The binder covers a patch of helix and adjoining loop on a response regulator from Planctomycetia, where hydrophobic side chains lie among amides and glutamates.

Target sequence: MTATLPQRDLHILITDDDPNMRAMLREIVEAVGAFKTHLAANGNEACEIAQSETVHLALLDYQMPQLTGMETLQLLRQMQEVLPAILITADATLELVRKAMNAQFYSVIPKPFSKNVVTTTVVRALIRFYGDNVVENPKNGEPPASKPAEPAATTPDKPLQ

Starting nanobody: QVQLQESGGGLVQPGGSLRLSCAASGRTDNLNTMGWFRQAPGKGREFVASILWILGKTDYTDSVKGRFTISRDNAKNTMYLQMNNLKPEDTATYYCARGRNYRPRLDPGEADHWGQGTQVTVSS

Here is the predicted structure of the unmutated complex.
């Protein structure tokens, strides 16, 4: 379910060494809502962005020169203690997926991917970490009854599929 | 602002060993990539070794691989260069540096803080 996004400006970091992939992922992400997207060609550029901006979600390619997506996330989390991340990889073996989950990636998306897989995964991550008011379609009118939890302070639950 | 101070230089015979230290003080939460450069008389400053602080990934110039080991002690904010099997061509002033980049290799154009240098002399 896709909802109208709240007034909060969310910053999404897209890191991939292929400029066509960066442009495609930006297009997909910006179609979801009024996000501010930041493009990085490598892990060093990703870190430079995170030094000057608060990043709310990172989409990270695994295979990049000098620093993998996993190594890049380790560096990013020294700058931001809680940073949800989605790994996007052509090499989505069971072993890599297990390593990514142990490194606390929210999800792994294999390449090639559909627009819908990226959209759904991004929306679920944003709701999980920043709440319903991020991406919300009109709901059945029931008021929120759950006790709010700070997205940055909670232990991550397993994502719903 | 970070401040860097080298120590441990001296005079050694060929085949000897030295350990250089680079103590970081001041603002040390952003050491990023740190490294060692050296400058012999009449020559430009040359890259020796570097370490990406958080990940511990290292890089070395070819002429020192297998002889020099870079390391860091995070609790002391101190980087080390263990130099074994020293040769007369290793004679130089050794400088530590901190860079803005997040790569294992410290690019000289990215170095924004330098120490004063420590002399290493390997007598033939």
């Amino acid at each position: 379910m896709t909802a109208t996004l709240p007034q909060r400006d969310l910053h999404i970091l897209i890191t991939d060494d292929d400029p066509n992939m960066r442009a495609m992922l930006r297009e997909i992400v910006e179609a979801v809502g009024a996000f501010k997207t930041h493009l990085a060609a490598n892990g060093n550029e990703a870190c430079e962005i995170a030094q000057s901006e608060t990043v709310h979600l990172a989409l990270l390619d695994y295979q990049m020169p000098q620093l993998t997506g996993m190594e890049t996330l380790q560096l990013l989390r020294q700058m931001q203690e809680v940073l949800p991340a989605i790994l996007i990889t052509a090499d989505a073996t069971l072993e890599l997926v297990r390593k990514a989950m142990n490194a606390q990636f929210y999800s792994v998306i294999p390449k090639p991917f559909s627009k819908n897989v990226v959209t759904t995964t991004v929306v679920r991550a944003l709701i999980r970490f920043y709440g319903d008011n991020v991406v919300e379609n009109p709901k059945n009118g029931e008021p929120p009854a759950s006790k709010p939890a700070e997205p940055a302070a909670t232990t991550p639950d397993k994502p719903l599929q | 602002q970070v401040q860097l101070q080298e120590s441990g230089g001296g005079l050694v015979q060929p085949g000897g060993s030295l350990r250089l230290s680079c103590a970081a003080s001041g603002r040390t939460d952003n050491l990023n990539t740190m490294g060692w450069f050296r400058q012999a008389p009449g020559k430009g400053r040359e890259f020796v070794a570097s370490i990406l602080w958080i990940l511990g990934k290292t890089d070395y110039t070819d002429s020192v691989k297998g002889r020099f080991t870079i390391s860091r002690d995070n609790a002391k904010n101190t980087m080390y260069l263990q130099m074994n099997n020293l040769k007369p061509e290793d004679t130089a002033t050794y400088y530590c540096a901190r860079g803005r980049n997040y790569r294992p290799r410290l690019d000289p154009g990215e170095a924004d803080h330098w120490g004063q240098g420590t002399q290493v002399t390997v007598s033939s």

Numbering runs sequentially along each chain, not by an antibody scheme. All structures and binding outcomes here come from computation, not measurement.

The binder's CDR2 sets Leu52, Ile54 and Leu55 against target Leu75 and its helix, while Lys57 pairs with target Glu71. From CDR3, Tyr102 lies between target Asn44 and Met79, and Arg103 reaches target Asn44 and Gln66. This design is the first baseline.

## Candidate 1

The p.Tyr102Ile variant is dropped, with far weaker predicted binding. The binder's tyrosine rests against target Asn44, Cys47, Glu48, Gln51 and Met79, and hydrogen-bonds to Gln51. Isoleucine yields no reliable complex, probably because a short, branched chain cannot replace that broad ring.

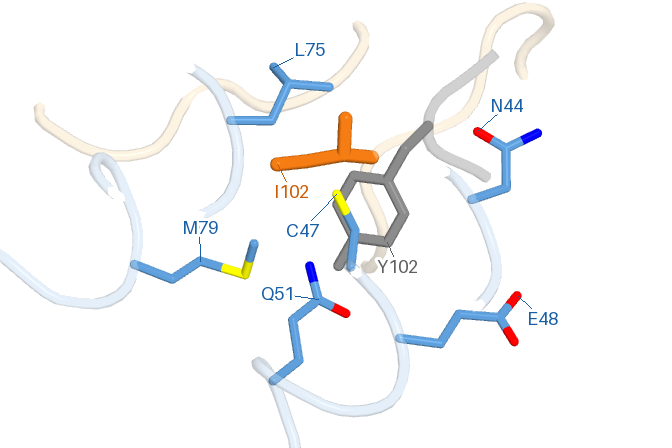
The p.Tyr102Ile change near target Asn44, Gln51 and Met79, with the old side chain gray, the new orange and target residues blue. Throughout, dashed lines are the polar contacts of just the one model drawn; some don't hold up in repeat predictions, and the text doesn't count them.

## Candidate 2

Bearing p.Asn101Asp and p.Tyr102Glu, the binder is predicted to bind much less strongly, and its placement becomes uncertain. Binder Asn101 only grazes target Asn44, so the lost ring is the likelier cause, although two new carboxylates near target Glu48 may add repulsion.

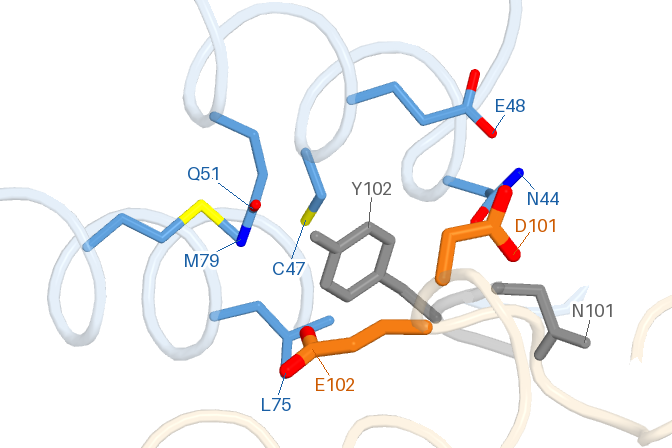
Both p.Asn101Asp and p.Tyr102Glu, overlaid on the baseline pose near target Asn44 and Glu48.

## Candidate 3

Predicted affinity for the p.Tyr102Trp variant goes up. Tryptophan keeps the backbone hydrogen bond to target Asn44 and the contacts with Cys47, Glu48, Gln51 and Met79. It gives up the hydrogen bond to Gln51 and the packing against Asn44, but its wider ring plausibly covers the site better. This becomes the baseline.

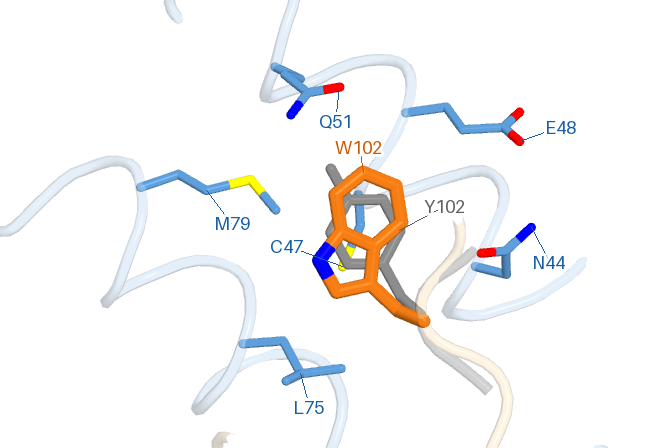
The p.Tyr102Trp change among target Cys47, Glu48, Gln51 and Met79.

## Candidate 4

What p.Leu52Pro and p.Arg103Tyr produce is far weaker predicted binding, with no dependable arrangement. In the baseline, binder Leu52 brushes target Leu67 and Leu75, and Arg103 leans on target Asn44. Proline could distort CDR2, or tyrosine could fit poorly where flexible arginine lay.

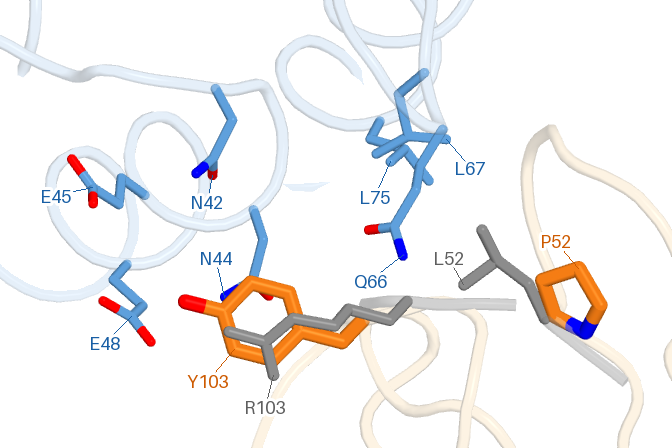
Both p.Leu52Pro and p.Arg103Tyr, superimposed on the baseline pose near target Asn44, Leu67 and Leu75.

## Candidate 5

The predicted outcome of p.Ile54Val with p.Leu55Ser is a large loss, leaving the docking unresolved. Binder Ile54 meets target Leu75 and Gln78, while Leu55 meets Glu71, Gln74 and Leu75. Both side chains shrink, and serine also turns polar, which may leave Leu75 poorly covered.

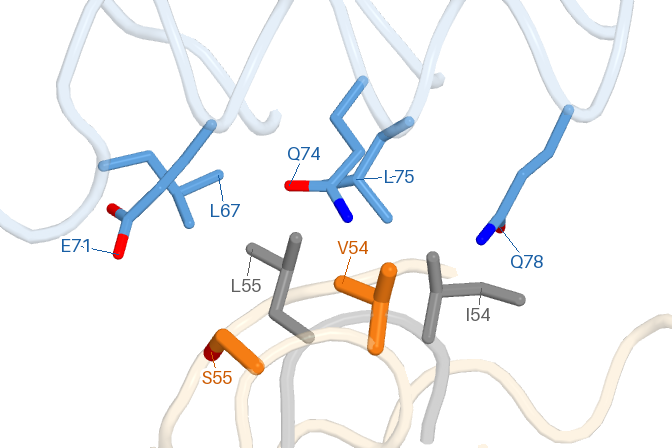
Both p.Ile54Val and p.Leu55Ser beside target Glu71, Leu75 and Gln78.

## Candidate 6

With p.Ile54Thr and p.Leu55Glu, predicted binding gets much worse, and no credible complex emerges. Two hydrophobic neighbours of target Leu75 become polar, and the glutamate would probably be repelled by target Glu71.

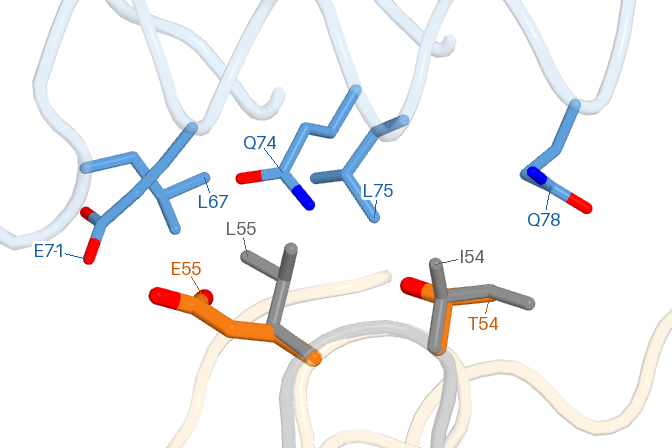
Both p.Ile54Thr and p.Leu55Glu, overlaid on the baseline pose near target Glu71 and Leu75.

## Candidate 7

The variant combining p.Lys57Ile and p.Trp102Lys is discarded, being predicted to bind far worse and in no definite orientation. Isoleucine can make neither the binder lysine's salt bridge to target Glu71 nor its hydrogen bond to the Gln66 backbone. The ring at 102 also goes, and either loss might suffice.

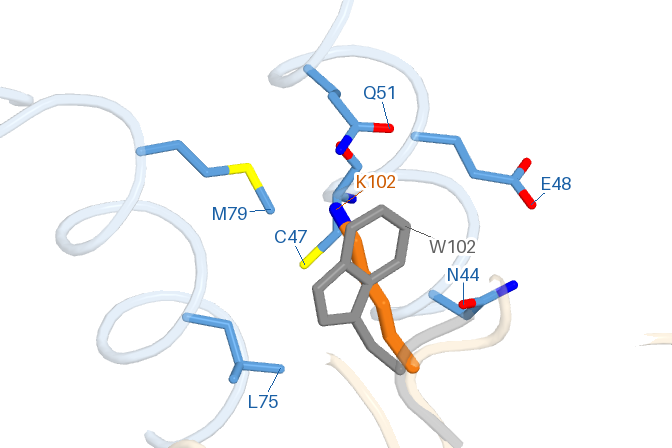
The p.Trp102Lys change, superimposed on the baseline pose near target Cys47, Glu48 and Met79.

## Candidate 8

Carrying p.Ile54Val and p.Asn101Thr, the binder is expected to bind more strongly. Valine retains the contacts with target Leu75 and Gln78, and threonine turns a glancing contact with target Asn44 into a hydrogen bond. Binder Trp102 gains contact with Asn44 and loses Glu48. Credit cannot be divided, but the tolerance of valine points to serine as the problem in candidate 5. Both changes enter the baseline.

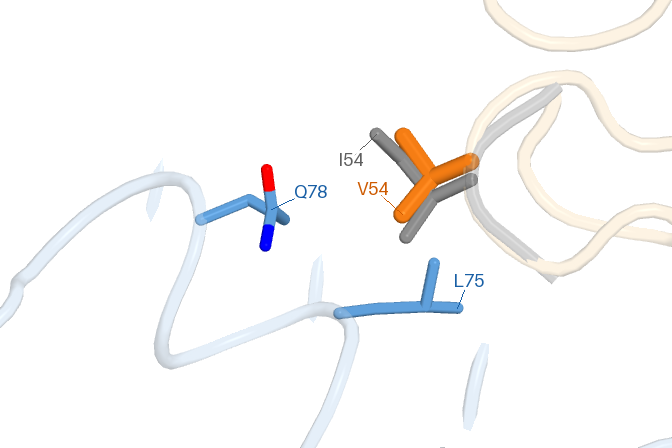
The p.Ile54Val change beside target Leu75 and Gln78.

## Candidate 9

Predicted affinity for the variant with p.Leu55Ala and p.Arg103Tyr falls steeply, and the binder cannot be placed reliably. Alanine is probably too small to span target Glu71, Gln74 and Leu75. Tyrosine meanwhile replaces an arginine touching target Asn44 and Gln66, so blame remains uncertain.

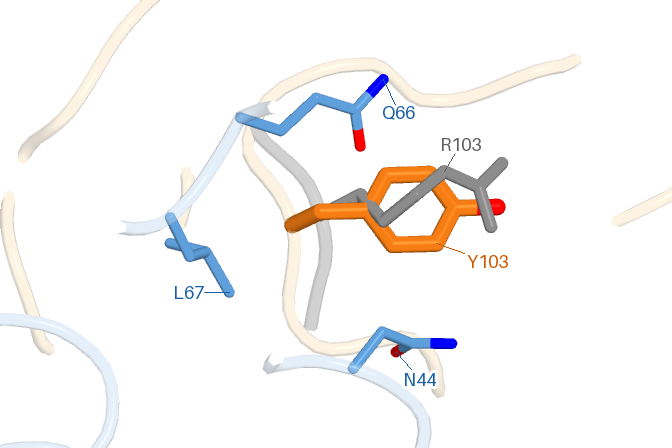
The p.Arg103Tyr change, overlaid on the baseline pose near target Asn44 and Gln66.

## Candidate 10

Together, p.Leu52Ser and p.Leu55Tyr produce much weaker modelled binding and no trustworthy complex. Both binder leucines touch target Leu75. Serine withdraws hydrophobic surface, while tyrosine may be too bulky against the helix.

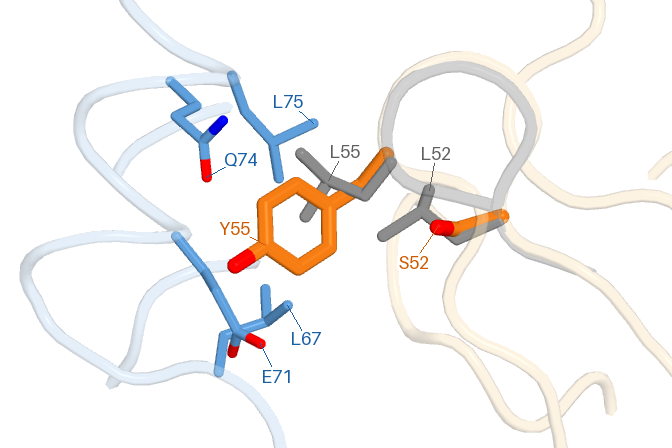
Both p.Leu52Ser and p.Leu55Tyr, superimposed on the baseline pose near target Gln74 and Leu75.

## Candidate 11

The computed outcome of p.Leu52Val with p.Leu55Val is improved engagement. Both valines keep the leucines' contacts, 52 with target Leu75 and 55 with Glu71, Gln74 and Leu75. In CDR3, Trp102 trades packing against target Asn44 for Glu48, and Pro104 takes over from Arg103 at target Gln66. Compact hydrophobic groups may seat the binder better, though the contacts do not establish why. The pair joins the baseline.

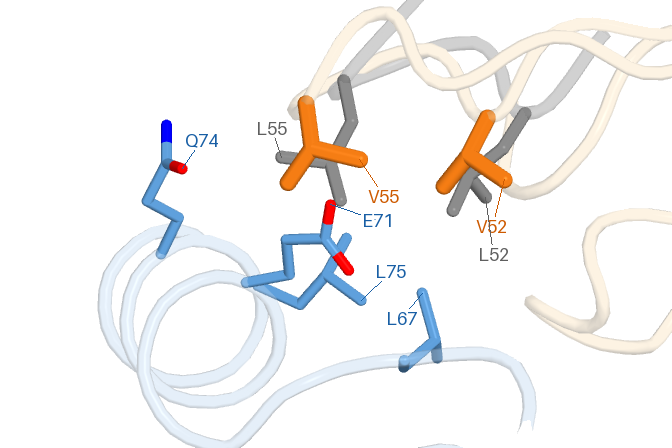
Both p.Leu52Val and p.Leu55Val near target Glu71, Gln74 and Leu75.

## Candidate 12

When it comes to p.Arg103Thr and p.Pro104Tyr, predicted binding gets far worse, with no settled placement. Binder Arg103 touches target Asn44, and Pro104 rests on target Gln66 and Leu67. Threonine may fall short, and replacing proline may loosen the loop.

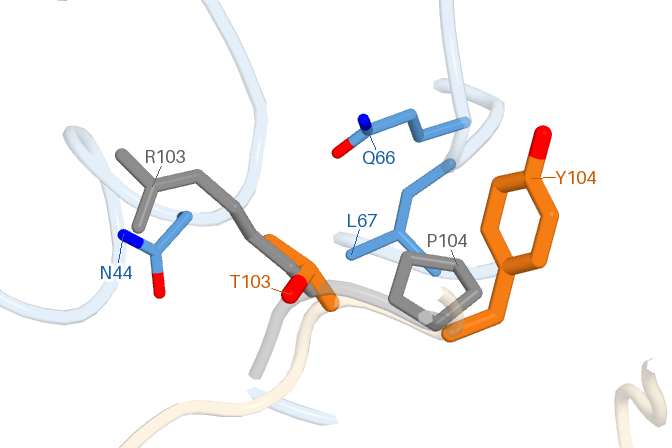
Both p.Arg103Thr and p.Pro104Tyr near target Asn44, Gln66 and Leu67.

## Candidate 13

The variant with p.Lys57Arg and p.Arg103Phe is set aside, its predicted binding far weaker and its orientation unclear. Arginine keeps the charge at binder position 57, but may not match lysine's geometry between target Gln66 and Glu71. Phenylalanine beside polar target Asn44 could equally be responsible.

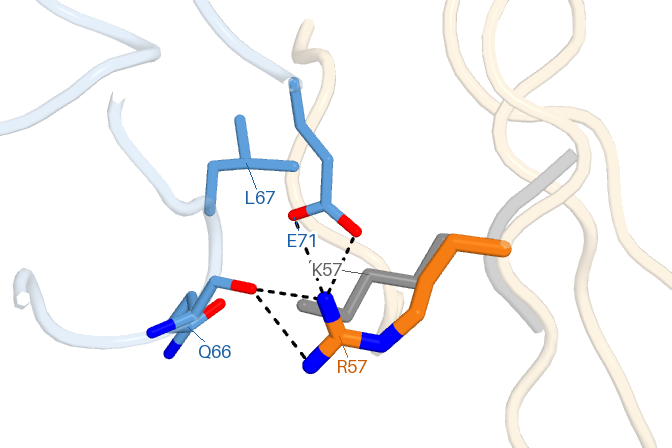
The p.Lys57Arg change near target Gln66 and Glu71.

## Candidate 14

Bearing p.Val52Ile, the binder is predicted to bind less strongly. Valine sits against target Leu75, whereas isoleucine only skims Leu67 and Leu75, and binder Pro104 loses its contact with Leu67. The extra carbon seems to disturb a close fit, so valine stays.

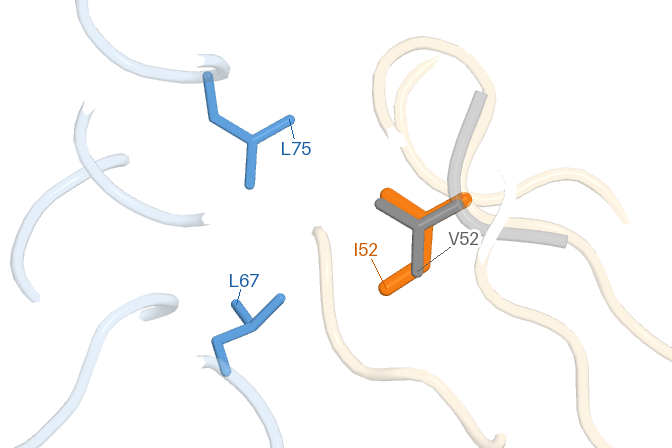
The p.Val52Ile change beside target Leu67 and Leu75.

## Candidate 15

Predicted affinity for the p.Trp102Phe variant goes down. Phenylalanine preserves the backbone hydrogen bond to target Asn44 and the contacts with Cys47, Leu75 and Met79, but not those with Glu48 and Gln51. Although binder Lys57 adds packing against target Gln66, the smaller ring apparently covers too little, and tryptophan remains.

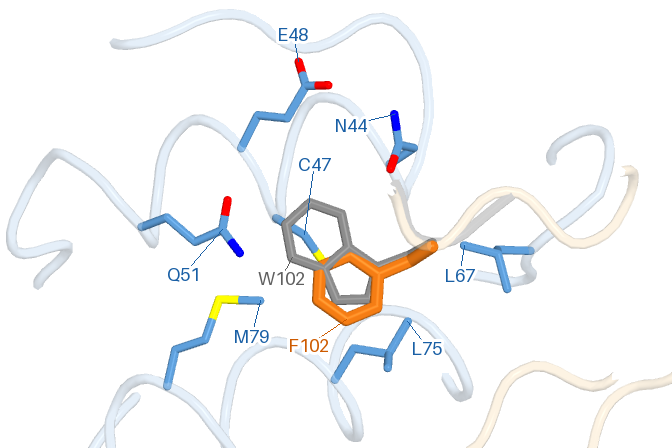
The p.Trp102Phe change among target Cys47, Glu48, Gln51 and Met79.

## Candidate 16

What p.Lys57Arg and p.Trp102Gln produce is a sharp drop in predicted binding, without a convincing complex. Glutamine offers no ring to target Cys47, Leu75 and Met79, which fits the earlier losses at 102. The effect of arginine on the salt bridge to target Glu71 again cannot be isolated.

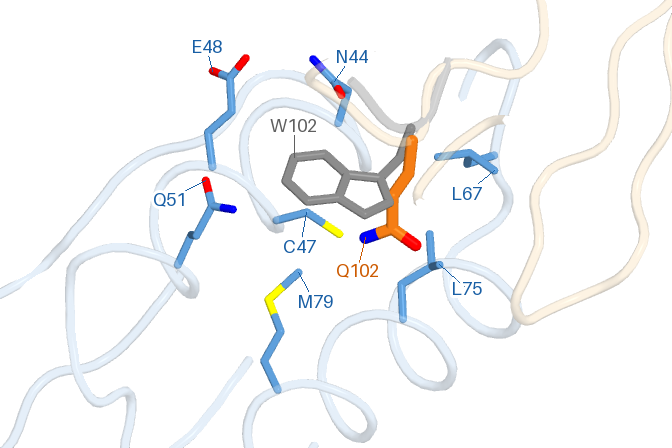
The p.Trp102Gln change, overlaid on the baseline pose near target Cys47, Leu75 and Met79.

## Candidate 17

The expected outcome of p.Val55Thr with p.Thr101Tyr is a large loss, and the docking is again uncertain. Threonine resembles valine in shape but brings a hydroxyl toward target Leu75. Binder Thr101 now only grazes target Asn44 and Glu48, where tyrosine might crowd the loop. Either change could be the cause.

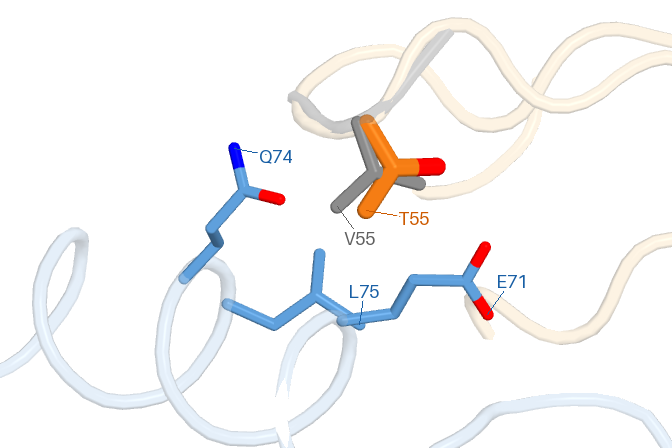
The p.Val55Thr change, superimposed on the baseline pose near target Glu71, Gln74 and Leu75.

## The resulting design

Candidate 11 is the best overall, carrying p.Leu52Val, p.Ile54Val, p.Leu55Val, p.Asn101Thr and p.Tyr102Trp. Its predicted binding is far better than at the start, although confidence in the modelled interface is only moderate.

Final sequence: QVQLQESGGGLVQPGGSLRLSCAASGRTDNLNTMGWFRQAPGKGREFVASIVWVVGKTDYTDSVKGRFTISRDNAKNTMYLQMNNLKPEDTATYYCARGRTWRPRLDPGEADHWGQGTQVTVSS

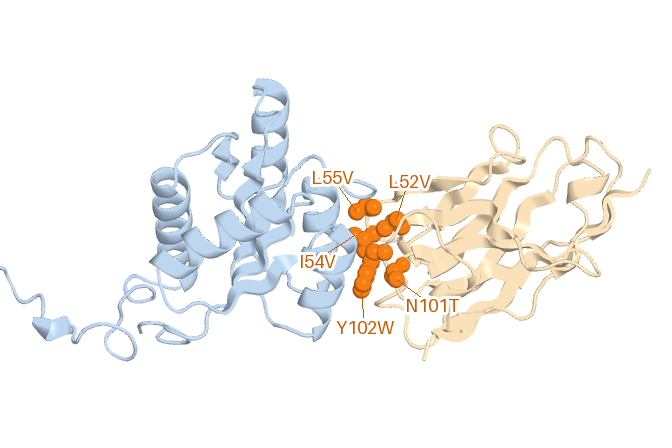
The whole final complex, with the target pale blue, the binder pale orange and side chains that differ from the start as orange spheres.

The predictions favor a large aromatic side chain at binder position 102, with tryptophan the best of those tried. It spans target Cys47, Glu48, Gln51, Leu75 and Met79 while its backbone bonds to Asn44. Around target Leu75, they favor compact hydrophobic residues, with valine at 52, 54 and 55. Threonine suits 101, although its hydrogen bond does not persist.

The favored design also keeps Lys57 for target Glu71 and the Gln66 backbone, Arg103 for Asn44, and Pro104 for Gln66 and Leu67. These three are replaced only alongside other changes, so their individual importance is less certain. The predictions argue against losing the ring at 102, enlarging the valine at 52 and, on the evidence of paired changes, placing polar, acidic, very small or bulky side chains in the cluster around target Leu75.